# Reading the interface of a minibinder, swap by swap

The target was a bacterial methylated-DNA--[protein]-cysteine S-methyltransferase.

Target sequence: MDSNKPFNQQCYDLLRQIPKGKVVTYADIAHRLGGKAYQAVGNAMANNPDVIIVPCHRVVNSNGAIGKYALGTEKKITLLQEEGVELDTDKGKVLNLDKQRHTFL

Starting binder sequence: SLSRKQQRRAIELLFVKVALLFQEALERGISIREILREPDARREVDRMAAPVSPSFIREEIAEFERKYPNPPLGRAHVATLRFLLSN

Computed backbone of the complex, before any changes:
């Protein structure tokens, strides 16, 4: 692991591994990077310069809440739905999070 | 004509198609404008945009330019919408 990279770049490299139709949580990313830097992971997502290519729309909260997105929450919902993620759109949450969750290797 | 809700849904689905075409364009080292000139991509975008009125397209452009001027996908979406208005 290249720990000399900026923290944001380390987050984006992990995001590129998340397959279409799967999600991870902010905590999953923080844990995979060896820490509990949840706020820094959130800031990395907010500052993603290459949305869609770096799939920050596939990152959700640990309670399944979809959260914010660089191009607006409605676009995030539509992207996830069209990728096959099951959502409760009225509550803005991923259904059965663990079944749709990607595990970093 | 379709309701605003129906046109909103159609434009959201169009956005997803633009995102896929944008990703393909980057993989091929070409621009979104170049990929939209290909007959298959053009026909699909035209079909998906058909339910959306020109005025609704102009609203989406204005919103994206105001709220999301910098992300490259946002610019690709606006470019696609402008292509649709001119054709």

All structures and binding outcomes here were predicted, and none was measured.

## The early turns of helix 1 and their neighbours

R9Y/L13F, applied to the starting design as the first parent, yielded a far looser binder in the prediction. In the parent's helix 1, Arg9 formed a salt bridge with target Glu82, and Leu13 rested against that same glutamate. The variant could not be placed reliably, so its contacts were unknown. Losing the charge pair or crowding the site with aromatic rings could each have been responsible.

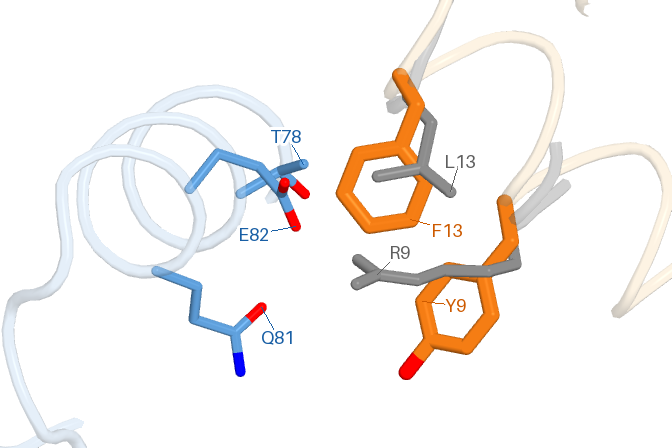
R9Y/L13F laid onto the parent's pose, with old side chains in gray, new ones in orange, and target Thr78, Gln81 and Glu82 in blue. Throughout, dashed lines are the polar contacts of just the one model drawn; the text goes by what most predictions agree on, which may be fewer bonds.

With R8E/F15Y in place, the binder was predicted to bind far worse. Binder Arg8 had sat near the like charge of target Lys75, while Phe15 lay against target Leu71, Lys75 and Leu79. No dependable pose emerged. Glutamate should have relieved the repulsion, so suspicion fell on the tyrosine hydroxyl, which is costly to bury, although the pairing left this unproven.

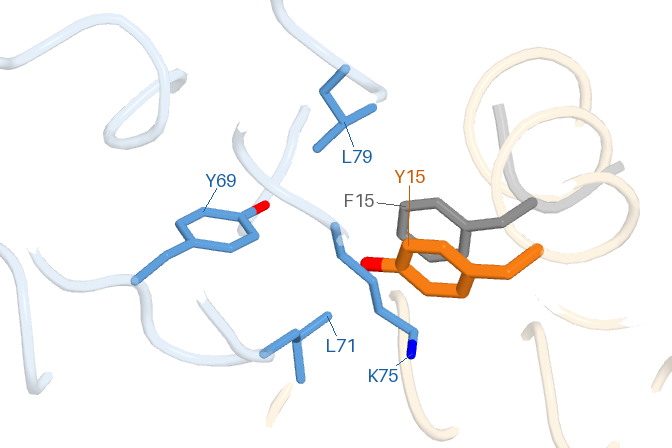
F15Y among target Tyr69, Leu71, Lys75 and Leu79.

The computed consequence of F15S/A19K was greatly weakened binding. Serine removed the binder's ring from the target's Leu71 and Leu79, and lysine put a long, charged chain where little Ala19 had met target Ile52. The variant's position was uncertain, but either swap could plausibly have spoiled this nonpolar fit.

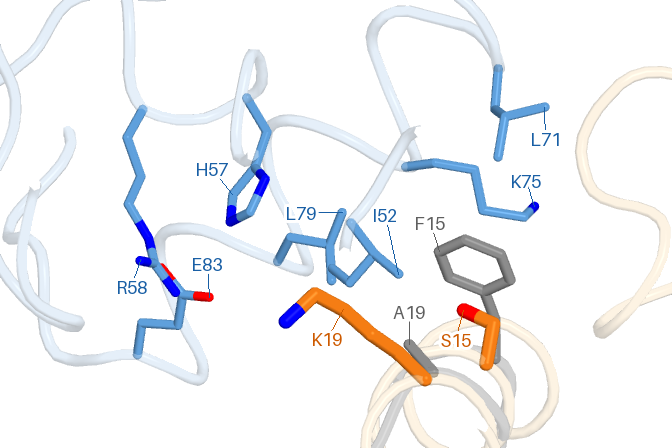
F15S/A19K overlaid on the parent's pose, near target Ile52, His57, Leu71, Lys75 and Leu79.

F15T/E60M was a large loss for predicted binding. Threonine was probably too short to cover the surface under binder Phe15, and methionine could not replace the salt bridge from Glu60, in binder helix 4, to target Lys75. Both old residues had touched that lysine. Without a trustworthy model of the new complex, the damage could not be traced further.

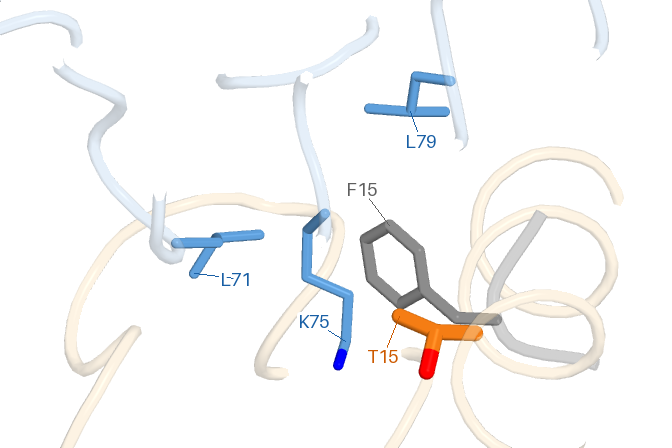
F15T set onto the parent's pose beside target Leu71, Lys75 and Leu79.

As a result of R9A/E60V, much of the predicted affinity was lost. The swaps removed the binder charges that had paired with target Glu82 and Lys75, respectively, and the variant found no convincing placement. Binder Phe15 was still present, which suggested that the parent depended on more than its nonpolar centre.

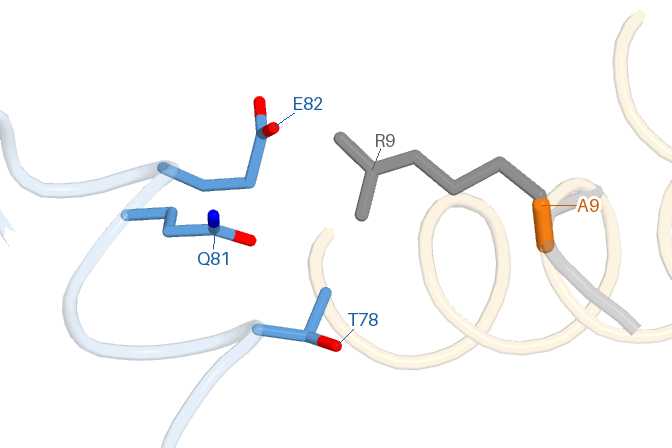
R9A on the parent's pose, with target Thr78, Gln81 and Glu82.

E12Y/F22Y yielded a looser binder in the model, though the drop was less severe than the preceding ones. Binder Glu12 had touched target Thr78 and paired with Lys75, at the price of lying near the like charge of Glu74. Farther along helix 1, Phe22 had leaned on target Ile52. The new contacts were unresolved, leaving extra bulk at 12 and a hydroxyl at 22 as possible causes. The starting design remained the parent.

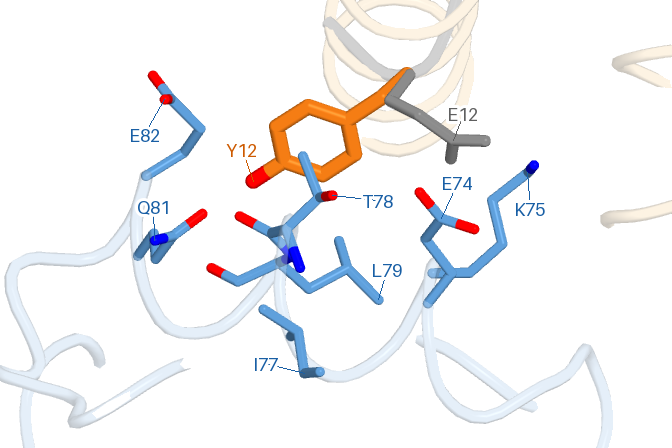
E12Y superimposed on the parent's pose, near target Glu74, Lys75 and Thr78.

## The middle of helix 1 and the loop into helix 5

Carrying L20R/P71I, the binder was expected to bind far better, and this variant became the parent. Binder Leu20 had made no lasting contact, whereas Arg20 formed salt bridges with target Glu82 and Glu83, despite the nearby positive charges of target Lys20 and Arg58. In the binder's loop, Pro71 had touched only target Leu71, and Ile71 also reached Val51 and Ala70.

Elsewhere, binder Tyr68 gained a hydrogen bond to the backbone of target Leu71, while binder Leu13 and Leu73 let go of target Glu82 and Val51, respectively. Both the charge pairing and the broader loop packing were credible sources of the gain.

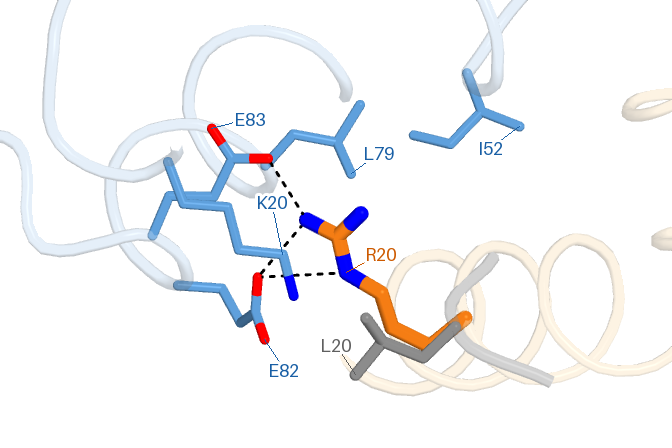
L20R with target Lys20, Ile52, Leu79, Glu82 and Glu83.

The consequence of A19M/R20Y was much weaker predicted binding. Binder Met19 met target His57 and Leu79 instead of alanine's partner, Ile52. Binder Tyr20 touched target Lys20 and hydrogen-bonded to Glu83, but arginine's salt bridges were gone. Binder Glu12, Gln23 and Tyr68 also lost their packing against target Thr78, Ile53 and Ala70, respectively. New local contacts apparently did not repay the lost charge and the disturbed fit elsewhere.

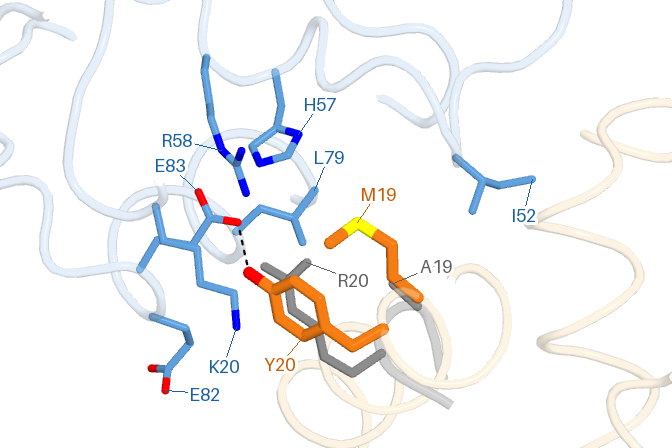
A19M/R20Y among target Lys20, Ile52, His57, Leu79, Glu82 and Glu83.

A19E/Y68R was a heavy loss for modelled binding. Binder Ala19 had faced target Ile52, and Tyr68 had covered target Ala70 and Leu71 while bonding to the latter's backbone. The variant had no reliable pose. Both swaps brought charge to nonpolar surfaces, where the cost of shedding water would probably go unrewarded.

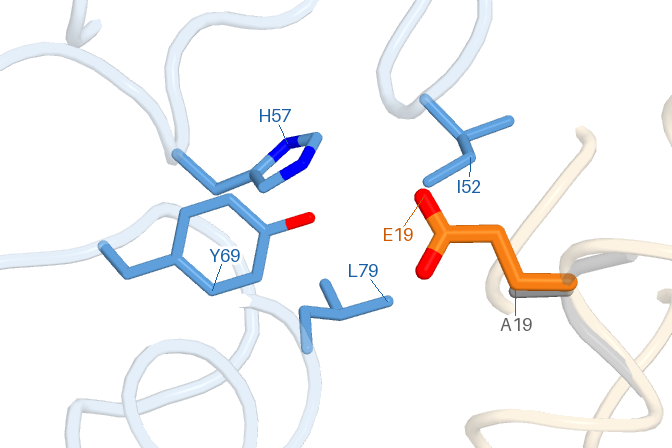
A19E laid onto the parent's pose, near target Ile52, His57, Tyr69 and Leu79.

Through R8W/L73F, predicted affinity was gained, and both swaps were carried forward. Binder Trp8 made no steady contact, but it removed arginine's positive charge from beside target Lys75. In helix 5, Phe73 kept leucine's target partners, Ile52 and Leu71. Binder Phe22 moved from target Ile52 to Ile53, and binder Phe64 picked up target Leu71, while the loop lost Tyr68's hydrogen bond and Ile71's contact with target Ala70. Reduced repulsion, a broader nonpolar side chain, or both may have helped.

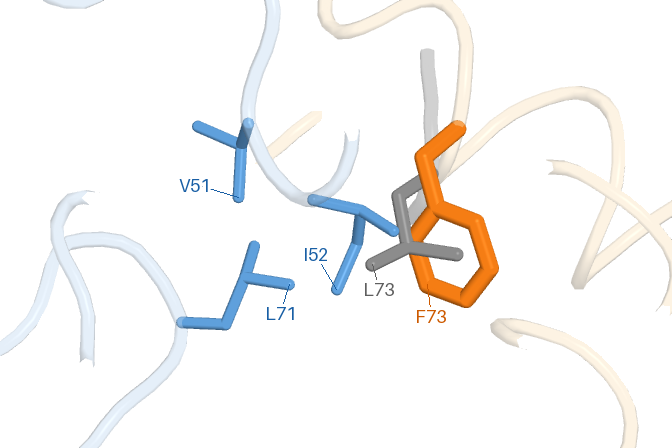
L73F beside target Val51, Ile52 and Leu71.

V16W/A19G, applied to this new parent, yielded a far looser predicted binder. Binder Val16 had nestled among target Thr78, Leu79 and Glu82, a space that tryptophan might overfill. Glycine removed Ala19's methyl group from target Ile52, and it also tends to destabilize helices. These explanations stayed tentative because the variant could not be positioned with confidence.

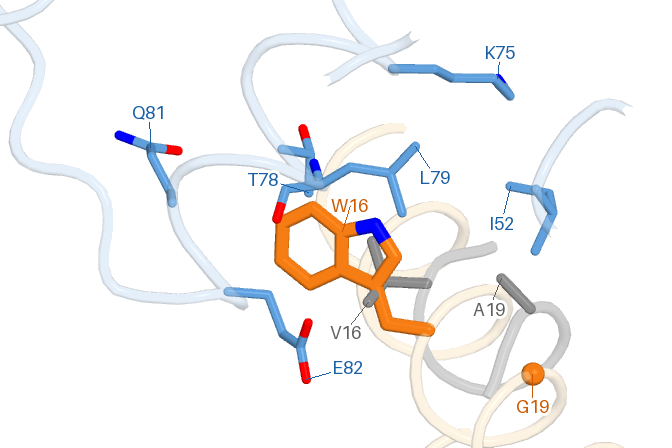
V16W/A19G on the parent's pose, with target Ile52, Thr78, Leu79 and Glu82.

With E27A/F73V in place, the binder was predicted to bind about as well as the parent, which was retained. Neither residue at binder position 27 engaged the target steadily. Val73 kept target Ile52 and traded Leu71 for Val51, while binder Ile71 picked up Leu71. The two binder residues seemed able to share this nonpolar patch in more than one way.

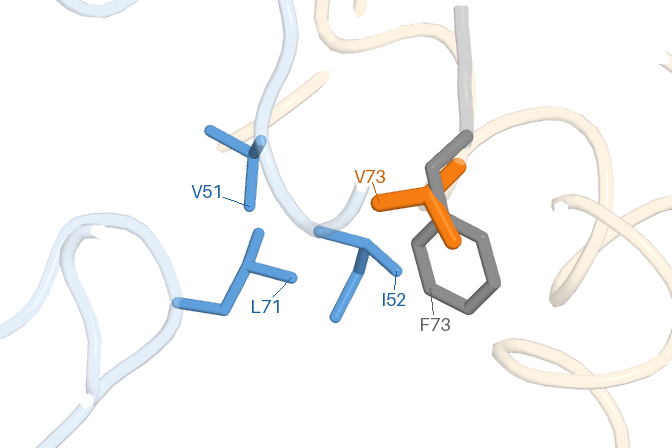
F73V beside target Val51, Ile52 and Leu71.

## Where helices 1 and 4 meet the target

The modelled consequence of F15Y/E60Q was sharply weakened binding. Binder Tyr15 kept the ring's contacts with target Leu71, Lys75 and Leu79 and added a hydrogen bond to target Tyr69. Gln60, similar to glutamate in shape but neutral, lost the salt bridge to target Lys75 and found no other partner. That loss was a likely cause, though tyrosine at 15 had also fared badly with Glu60 intact. A new hydrogen bond need not repay the burial of a polar group.

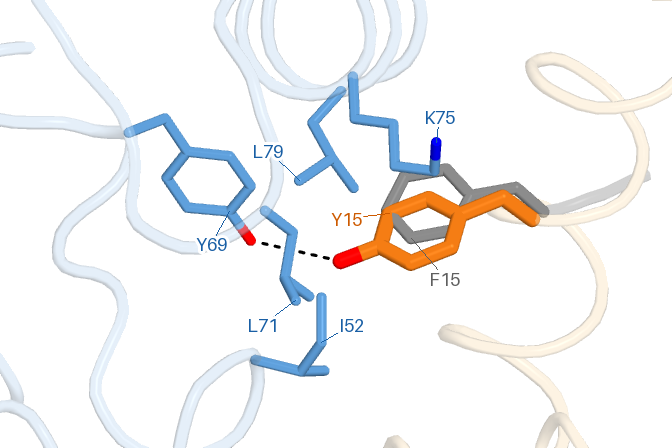
F15Y surrounded by target Ile52, Tyr69, Leu71, Lys75 and Leu79.

A19L/E60L was a major loss for computed binding. The variant gave no credible pose, but leucine at binder position 60 could not have kept the salt bridge with target Lys75. At 19, leucine matched the nonpolar character of target Ile52, so any harm there more likely came from its size.

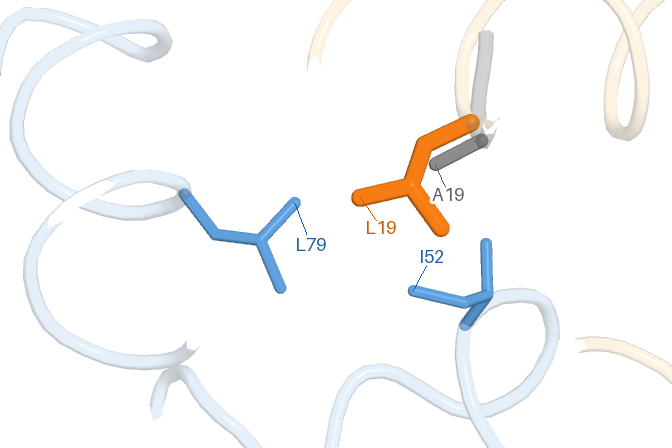
A19L overlaid on the parent's pose, next to target Ile52 and Leu79.

## Along the binding face of helix 1

As a result of R20S/Q23D, predicted affinity fell steeply. Binder Ser20 had no stable contact where arginine had bridged to target Glu82 and Glu83. Binder Gln23 had lain across target Ile52 and Ile53, but the shorter, charged Asp23 only grazed Ile53. The binder also shifted on the target, perhaps because neighbouring helical turns lost their hold together.

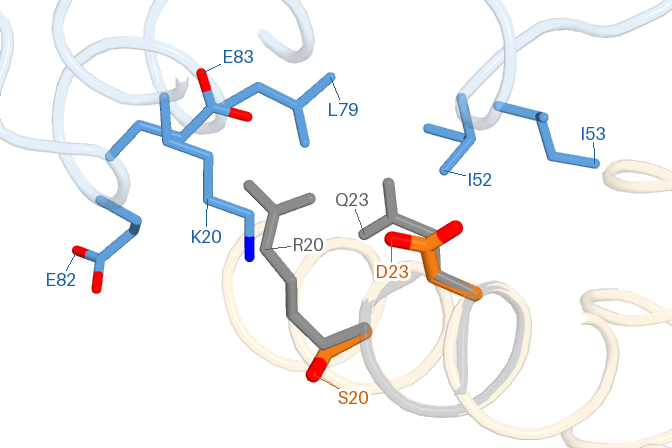
R20S/Q23D with target Ile52, Ile53, Glu82 and Glu83.

E12N/L26R yielded a tighter binder in the prediction and became the parent. Binder Asn12 replaced glutamate's salt bridge to target Lys75 with a hydrogen bond and still touched Thr78. Arg26 preserved leucine's packing against target Ile53 and added a salt bridge to Asp50, while binder Phe22 regained target Ile52. Arginine plausibly suited this spot by offering a nonpolar stem and a charged tip, although its contribution was not separated from that of Asn12.

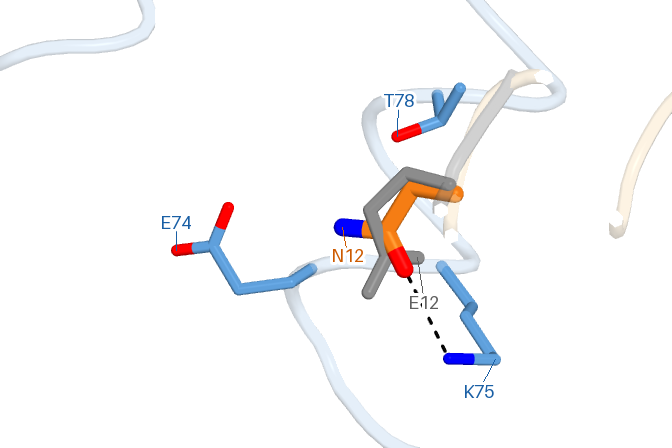
E12N beside target Glu74, Lys75 and Thr78.

With R20P/I71T, the binder was expected to bind worse. Pro20 gave up the binder's salt bridges to target Glu82 and Glu83 and might also have strained helix 1. Thr71 still touched target Val51, and binder Tyr68 and Phe73 gained contacts with target Gly72 and Val51, respectively. The lost charge pairs offered a reason for the decline, but the contacts did not clearly explain why it was milder than in the other variants that replaced Arg20.

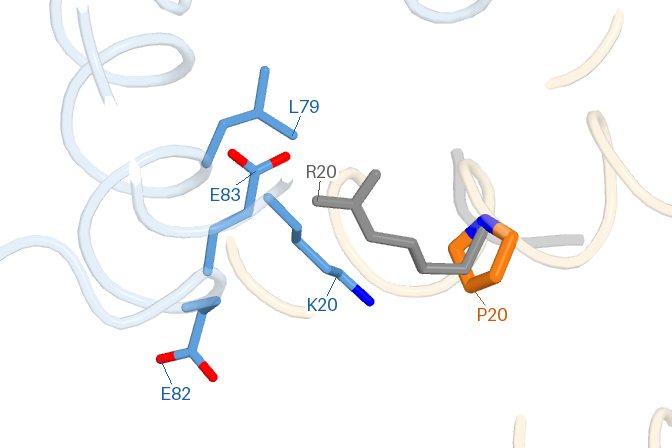
R20P near target Lys20, Leu79, Glu82 and Glu83.

R9K/F22G was a large loss for predicted binding. In this parent, Arg9 only brushed target Thr78 and Gln81, and Lys9 made no persistent contact. Gly22 abandoned the ring's packing against target Ile52 and Ile53. Binder Ile71 moved from target Val51 to Leu71, while binder Phe73 left Leu71 for Val51 and Ile53. The missing ring, along with glycine's flexibility, seemed a likelier cause than the conservative swap at 9.

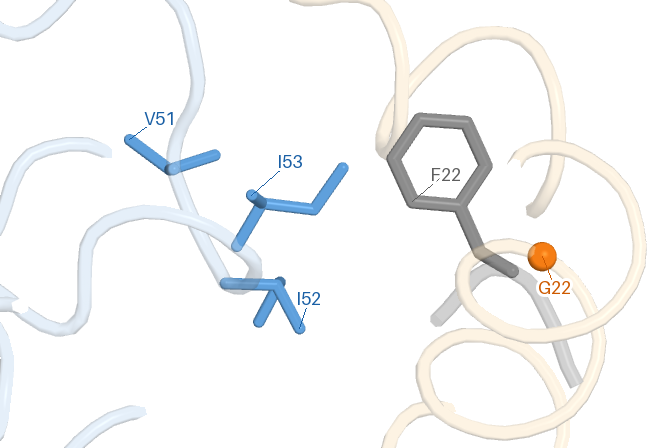
F22G beside target Val51, Ile52 and Ile53.

## The interface as a whole

The best design combined L20R/P71I, R8W/L73F and E12N/L26R. It was predicted to bind far better than the start, with a confidently modelled interface.

Final binder sequence: SLSRKQQWRAINLLFVKVARLFQEARERGISIREILREPDARREVDRMAAPVSPSFIREEIAEFERKYPNIPFGRAHVATLRFLLSN

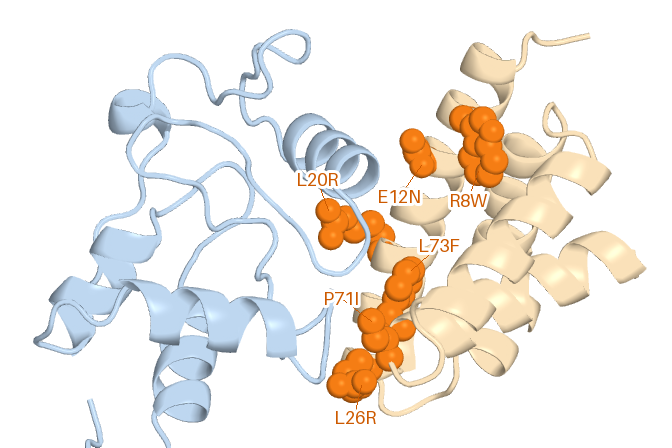
The final complex, with the target in pale blue, the binder in pale orange and the side chains that differ from the start as orange spheres.

The predictions favored a nonpolar centre on binder helix 1: Phe15 against target Leu71, Lys75 and Leu79, compact Val16 against Thr78 and Leu79, and small Ala19 against Ile52. Binder Phe22 and Gln23 covered the target's Ile52 and Ile53. Binder Phe64, Tyr68, Ile71 and Phe73 extended the packing over target Val51, Ile52, Ala70 and Leu71, with some latitude in size at 73.

Around that centre, they favored complementary polar groups: binder Arg20 for target Glu82 and Glu83, binder Arg26 for target Asp50, and binder Glu60 and Asn12 for target Lys75, with a neutral residue at binder position 8.

Because the swaps came in pairs, each single-position preference remained an inference. On that footing, the predictions argued against shrinking Phe15 or Phe22 or adding a hydroxyl to either, enlarging Val16, putting bulk, charge or glycine at 19, placing charge at 23 or 68, and giving up the charge of Arg20 or Glu60.